The starting design was an 82-residue minibinder that laid two helices against its target, the ClpX-type ZB domain-containing protein from a species of Afipia. All structures and binding outcomes described here came from computation, and none was measured.

Target sequence: MAKTLFYCNFCGRSQHEAEVMVAGPLVYICDECVDIAVQIVADKRATDKLTADAKRCTFCTPERVHA

Starting design: SRADQNLFRRILRNQFRTVKALGSFSPELEAQYRAIHRVLARRLGLSEGDVDYVMAAIRRAASADNPEADHREVAAEVLKNQ

This is the structural model for those sequences.
Amino acid sequence: MAKTLFYCNFCGRSQHEAEVMVAGPLVYICDECVDIAVQIVADKRATDKLTADAKRCTFCTPERVHA
Amino acid sequence: SRADQNLFRRILRNQFRTVKALGSFSPELEAQYRAIHRVLARRLGLSEGDVDYVMAAIRRAASADNPEADHREVAAEVLKNQ
Repeated sequence: MAKTLFYCNFCGRSQHEAEVMVAGPLVYICDECVDIAVQIVADKRATDKLTADAKRCTFCTPERVHA
Repeated sequence: SRADQNLFRRILRNQFRTVKALGSFSPELEAQYRAIHRVLARRLGLSEGDVDYVMAAIRRAASADNPEADHREVAAEVLKNQ
């Protein structure tokens, strides 16, 4: 049961304003900011896959050896 | 959406506060903040030019503690057509 206000370190919402709050060592992130972080990670993973695929192909086009 | 606009304003406020406290805006931190603003811009239908404008404003905030480094004015300018 919360008796002290905790604030999201990304956006400043309190635990009473956010639907969910996630805690780390002396830091917090709310559900809205977690959704942003999820998208950032997804974008990075997608970019890494495209880079890896491009390195396997000299003229990088899907399904073709010479582009 | 109105919720996405409010989230953008809150995040920008905290970013301004952070870089003002640090007195600097390192390339690593800039890359991390840009990643956040690209996601927010996608949600809000904003352009890469709008992201560049926000990043330049954060950079200015890092170098000075003055009234022109006001996150509210930056957000208002970016969102004026929303």

The binder's first helix lay along a target loop, with L7, R10, I11 and N14 gathered around the target's C11. Binder R10 also formed a salt bridge with target E32, while sitting close to the like charge of target R13. The binder's second helix used A35, I36, V39 and L40 to cover a hydrophobic patch formed by the target's helical I36 and I40, and binder R42 paired with target D43. Both chains had an isoleucine at position 36, and the two are easy to confuse. Each candidate was made from the working design, the best so far, and compared with it.

The first candidate changed R to Y at position 10, and the modelled interaction got weaker. Arginine had reached the target's C11, R13 and E32, whereas tyrosine met only C11. A broad, rigid ring may fit poorly beside this loop, and the starting design stayed in place.

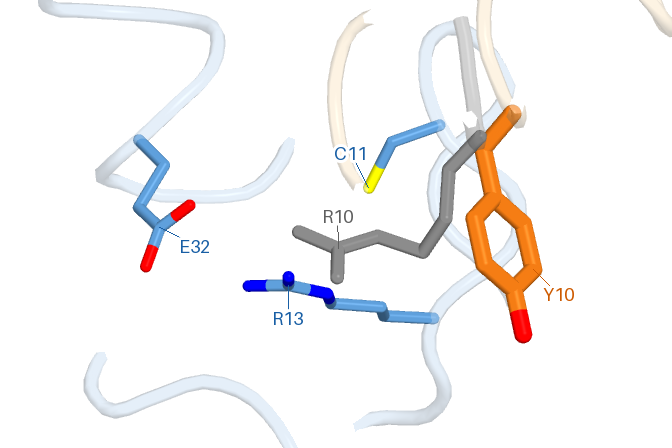
R to Y at position 10 near target C11, R13 and E32, with the old side chain in gray, the new one in orange and target residues in blue. Here and below, any dashes link polar atoms that lie close in one sampled model; the text follows the consensus of the predictions, so the two can differ.

Changing A to K at position 35, in the second helix, gave a better predicted binder. Both residues rested against target I40, so the contacts alone did not explain the gain. Lysine's longer chain might cover more of the isoleucine, and its charge might suit a target helix rich in acidic residues. This became the working design.

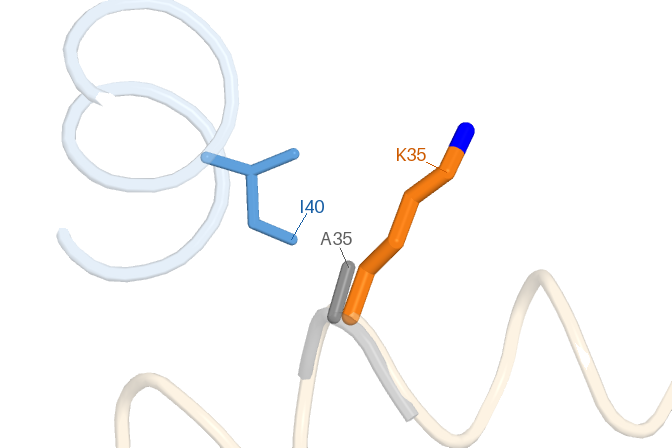
A to K at position 35, with target I40.

L to M at position 7, together with R to Q at position 10, scored far below the working design. The binder could no longer be placed reliably on the target. Leucine had touched target C11, E32 and I36, and arginine had supplied the bridge to E32. With two neighbors on the first helix altered at once, neither could be singled out.

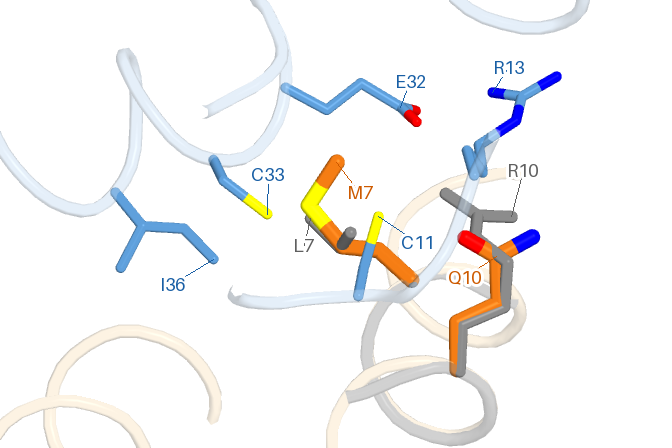
L to M at position 7 and R to Q at position 10, laid onto the earlier design's pose, with target C11, R13, E32 and I36.

With R to K at position 43, predicted binding stayed about the same. This second-helix arginine had only grazed target D35 and I36, and lysine found no lasting partner. Exchanging one positive side chain for another at the fringe apparently mattered little, and R43 was retained.

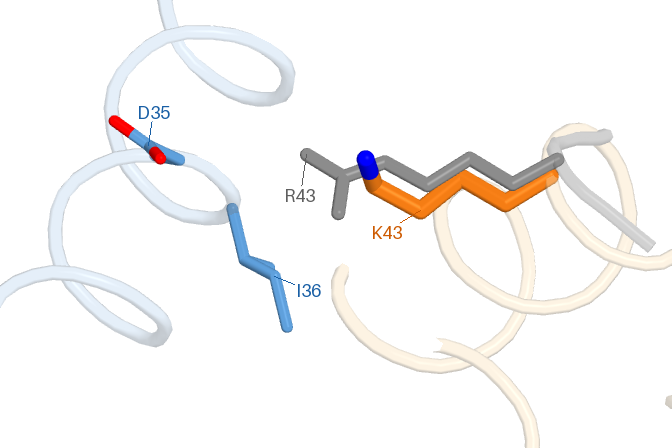
R to K at position 43, with target D35 and I36.

N to Q at position 14 and V to L at position 39 were together predicted to destabilize the complex greatly. No trustworthy binding arrangement emerged. Asparagine had hydrogen-bonded to the backbone of target F10 and touched F10 and C11, while valine had sat against target I36 and Q39. Each change added a carbon, so crowding at either site was plausible.

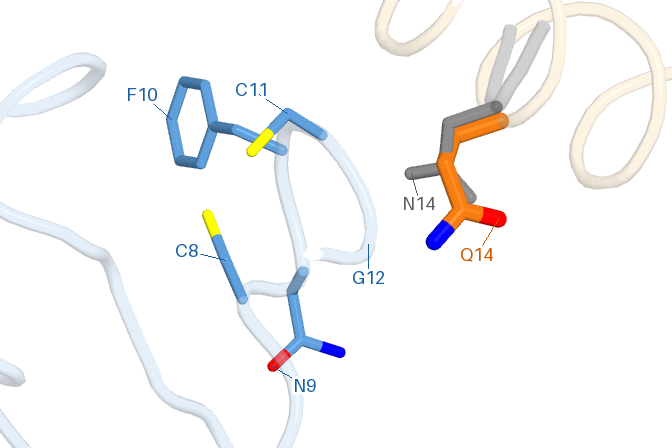
N to Q at position 14, with the target loop around F10 and C11.

The candidate with I to Q at position 11 was a poorer predicted binder. Isoleucine had leaned on target C11. Glutamine traded that contact for a hydrogen bond to the backbone of target F10, and binder I36 lost touch with F10. The new bond probably did not repay the cost of putting a polar amide in a spot suited to a nonpolar side chain.

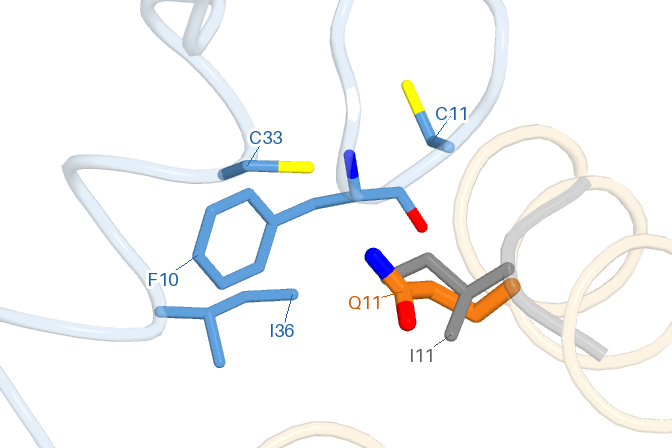
I to Q at position 11, with target F10, C11, C33 and I36.

Pairing L to E at position 40 with R to Y at position 43 weakened the modelled interaction. Leucine had rested on target I36, which glutamate only brushed. Tyrosine stayed peripheral, skimming target D35, I36 and Q39. Replacing a hydrophobic contact with a negative charge near an acidic helix seemed the likelier problem, although neither change was tested alone.

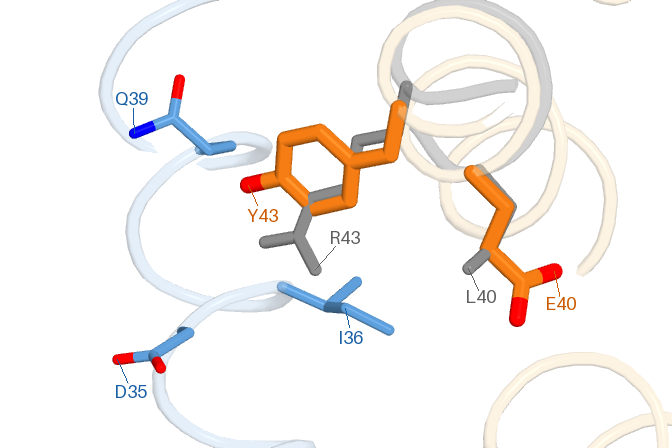
L to E at position 40 and R to Y at position 43, with target D35, I36 and Q39.

R to S at position 42 scored about level with the working design. The salt bridge to target D43 disappeared, and the short serine held no contact with the target. A surface salt bridge competes with water, which may be why this one could be spared. The working design kept its arginine.

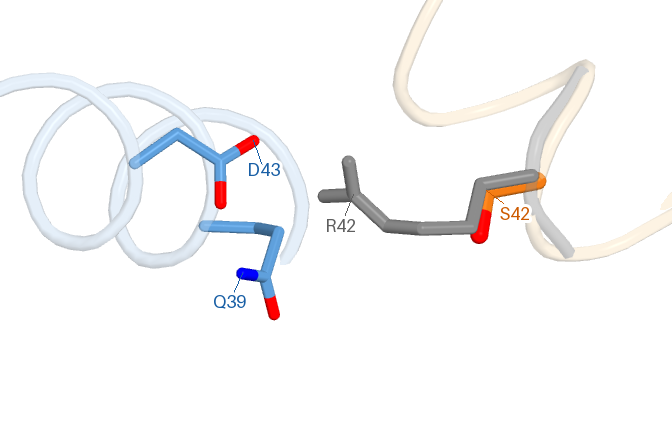
R to S at position 42, with target Q39 and D43.

When V to L at position 39 was combined with L to V at position 40, the modelled interaction became much weaker. The prediction no longer settled on a dependable pose. Both original residues had contacted target I36, and the swap preserved composition while moving bulk along the helix, suggesting that shape mattered here. Leucine at 39 had now appeared in two large losses, though always with another change.

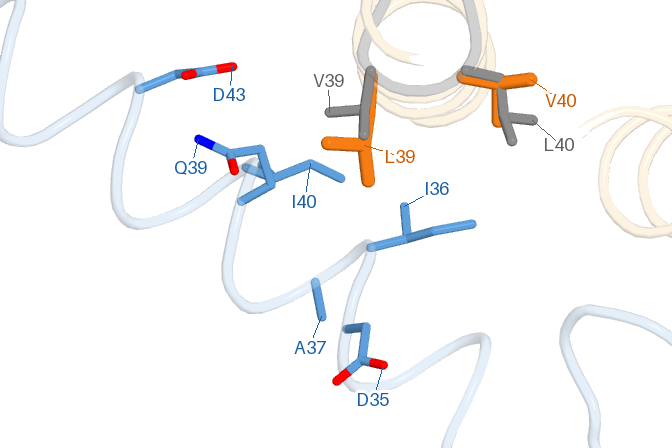
V to L at position 39 and L to V at position 40, laid onto the earlier design's pose, with target I36, Q39 and I40.

R to Y at position 10, this time in the design carrying K35, gave a far poorer predicted binder. Arginine's contacts with target C11, R13 and E32 gave way to a complex too uncertain to interpret. The direction matched the earlier tyrosine result, reinforcing the inference that the ring was a bad fit.

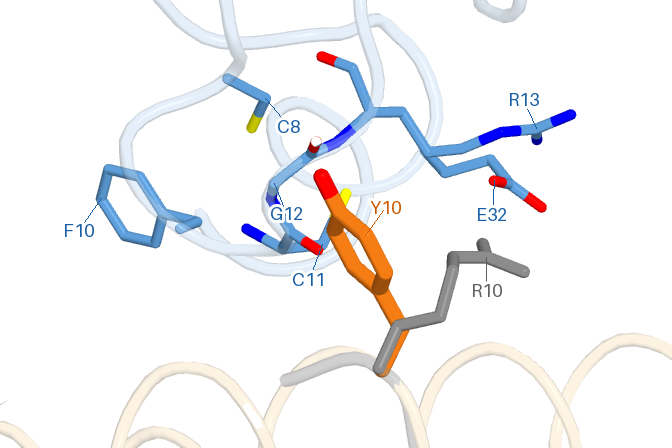
R to Y at position 10, laid onto the earlier design's pose, with target C11, R13 and E32.

I to A at position 36, with R to K at position 42, was predicted to destabilize the complex sharply. The binder's isoleucine had met the ring of target F10, but alanine just skirted target I36 and I40. Binder R10 also lost its packing against target R13, while binder R43 gained contact with target I36. Since lysine preserved the bridge to target D43, the lost hydrophobic bulk at 36 was the stronger suspect.

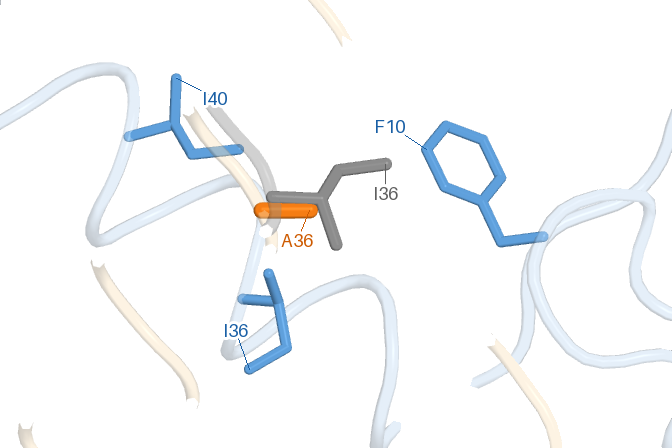
I to A at position 36, with target F10, I36 and I40.

Changing R to A at position 10 left the modelled interaction essentially unchanged. Alanine still touched target C11 and R13, and binder N6 gained a backbone hydrogen bond with R13. The bridge to target E32 was gone, but so was the close approach of two positive charges, and these effects may have balanced. Tyrosine's losses therefore probably reflected more than a missing bridge. R10 stayed in the working design.

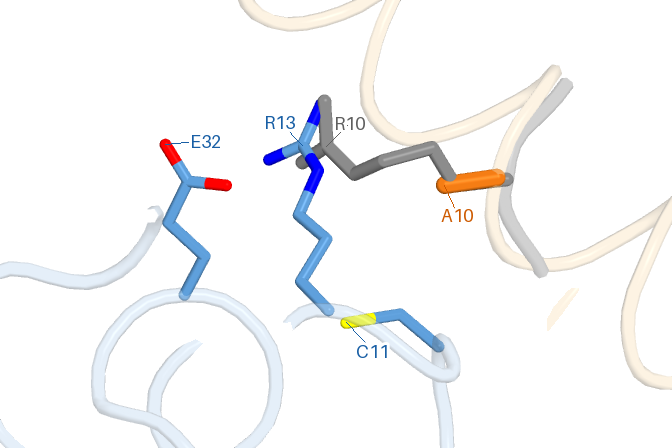
R to A at position 10, with target C11, R13 and E32.

A candidate combining R to K at position 10 and R to L at position 42 scored far below the working design. Lysine kept the contacts with target C11 and R13 but did not bridge to E32, and leucine lost the pairing with target D43. Each bridge had been dispensable alone. Losing both may have been too much, or one of these particular replacements may have been unsuitable.

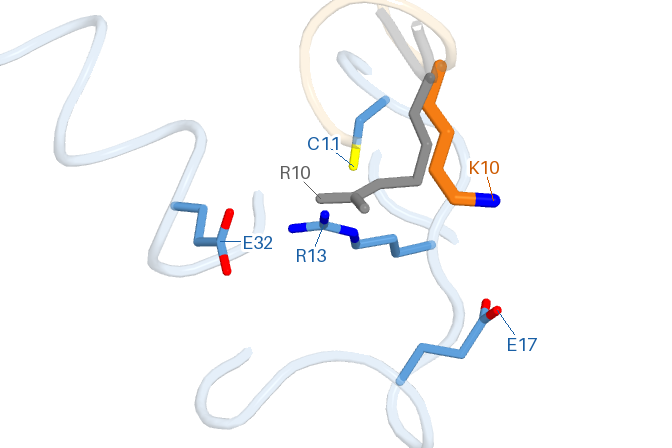
R to K at position 10, with target C11, R13, E17 and E32.

R to Y at position 10 and I to L at position 36 made the modelled interaction far weaker. The binder's position became uncertain, leaving nothing reliable to compare with arginine's loop contacts or isoleucine's contact with target F10. Tyrosine alone had already caused a large loss in this design, so little could be learned about leucine at 36.

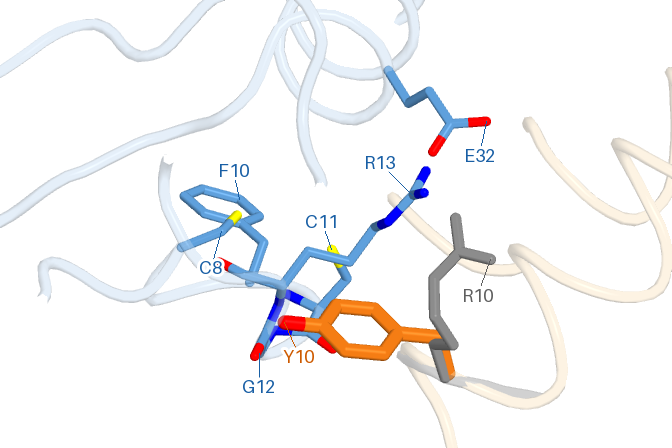
R to Y at position 10, laid onto the earlier design's pose, with target F10, C11, R13 and E32.

K to Y at position 35 produced a much poorer predicted binder. Tyrosine touched target I40 just as lysine had, and binder R43 picked up a contact with target I36, so the contacts offered no clear explanation. Taken with the alanine result, this suggested that lysine's charge or flexibility counted for more than sheer size.

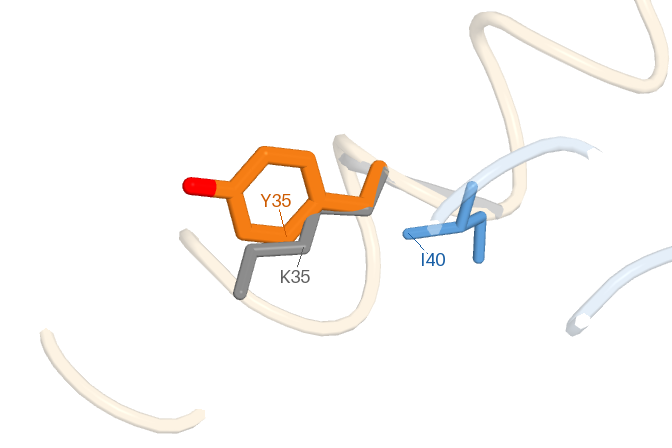
K to Y at position 35, with target I40.

R to M at position 42 was predicted neither to stabilize nor to destabilize the complex appreciably. Methionine gave up the bridge to target D43 and formed no persistent contact in its place. As with serine, the position seemed tolerant while the rest of the interface was intact, and the working design was left as it was.

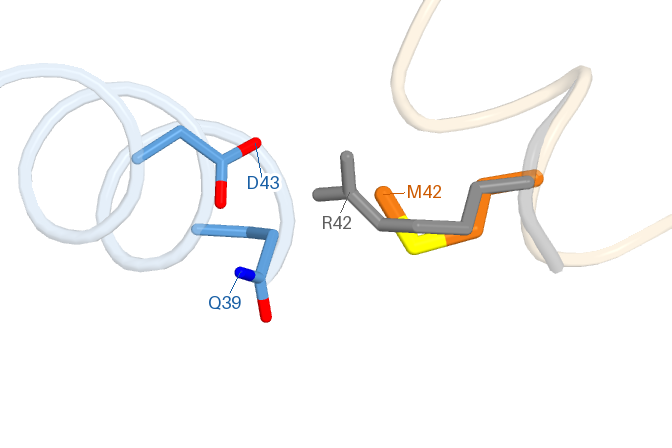
R to M at position 42, with target Q39 and D43.

With N to T at position 14, the modelled interaction got stronger. Threonine kept the contact with target F10 but gave up asparagine's backbone hydrogen bond and its contact with target C11. Fewer contacts did not account for a gain, though a compact side chain bearing a methyl group may sit more comfortably against the phenyl ring. T14 joined K35 in the working design.

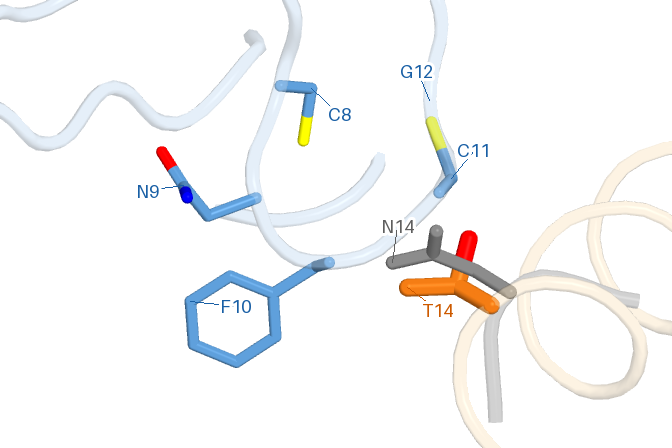
N to T at position 14, with the target loop around F10 and C11.

Q to A at position 5, combined with I to M at position 11, scored above the working design. Neither residue at 5 had a lasting contact with the target. Methionine kept isoleucine's contacts with target C11 and C33 and added F10, while binder I36 let go of F10 and binder R43 settled against target I36. The flexible, nonpolar methionine may have filled the site better, but alanine favors helices and could also have contributed. Both changes were carried forward.

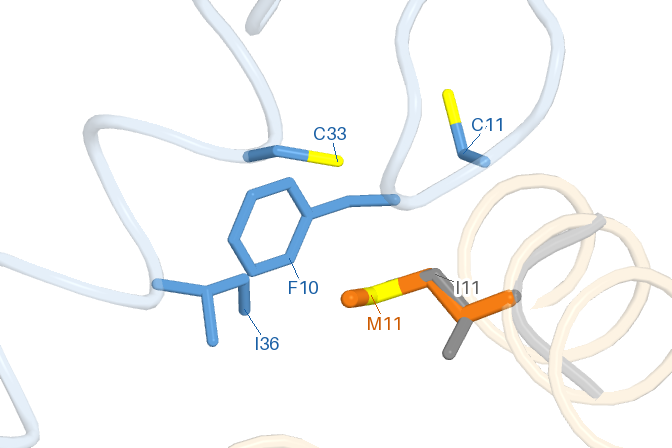
I to M at position 11, with target F10, C11, C33 and I36.

That candidate was the best overall, differing from the start by A5, M11, T14 and K35. It was a far better predicted binder than the starting design, and its interface was modelled with confidence.

Final design: SRADANLFRRMLRTQFRTVKALGSFSPELEAQYRKIHRVLARRLGLSEGDVDYVMAAIRRAASADNPEADHREVAAEVLKNQ

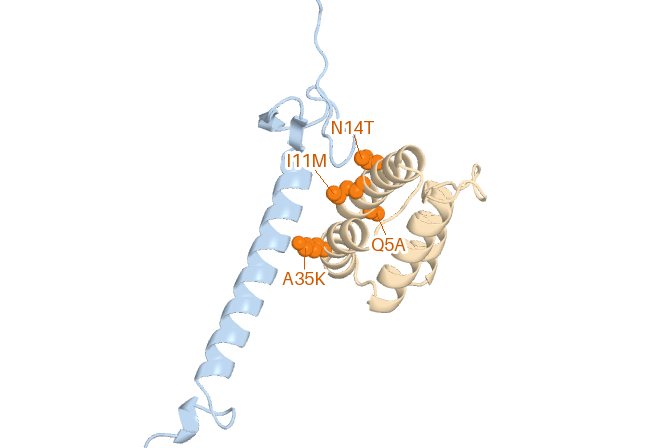
The whole final complex, with the target in pale blue, the binder in pale orange and the side chains that differ from the start as orange spheres.

The predictions favored a binder that covered two neighboring surfaces with closely fitting, largely nonpolar side chains. Around the target's F10, C11 and C33, that meant a hydrophobic residue at binder position 11, with methionine in the best design, and a compact threonine at 14. Binder L7 linked this region to target I36, though it was never varied alone. Over target I36 and I40, the favored set was binder I36, V39 and L40, again on evidence from paired changes, with lysine at 35 preferred to alanine or tyrosine.

The charged positions allowed more freedom. Binder position 10 accepted arginine or alanine, position 42 accepted arginine, serine or methionine, and position 43 accepted arginine or lysine. Keeping at least one salt bridge, to target E32 or D43, was the cautious reading. The predictions argued most directly against tyrosine at 10 or 35 and glutamine at 11, and more tentatively against alanine at 36, leucine at 39 and glutamate at 40.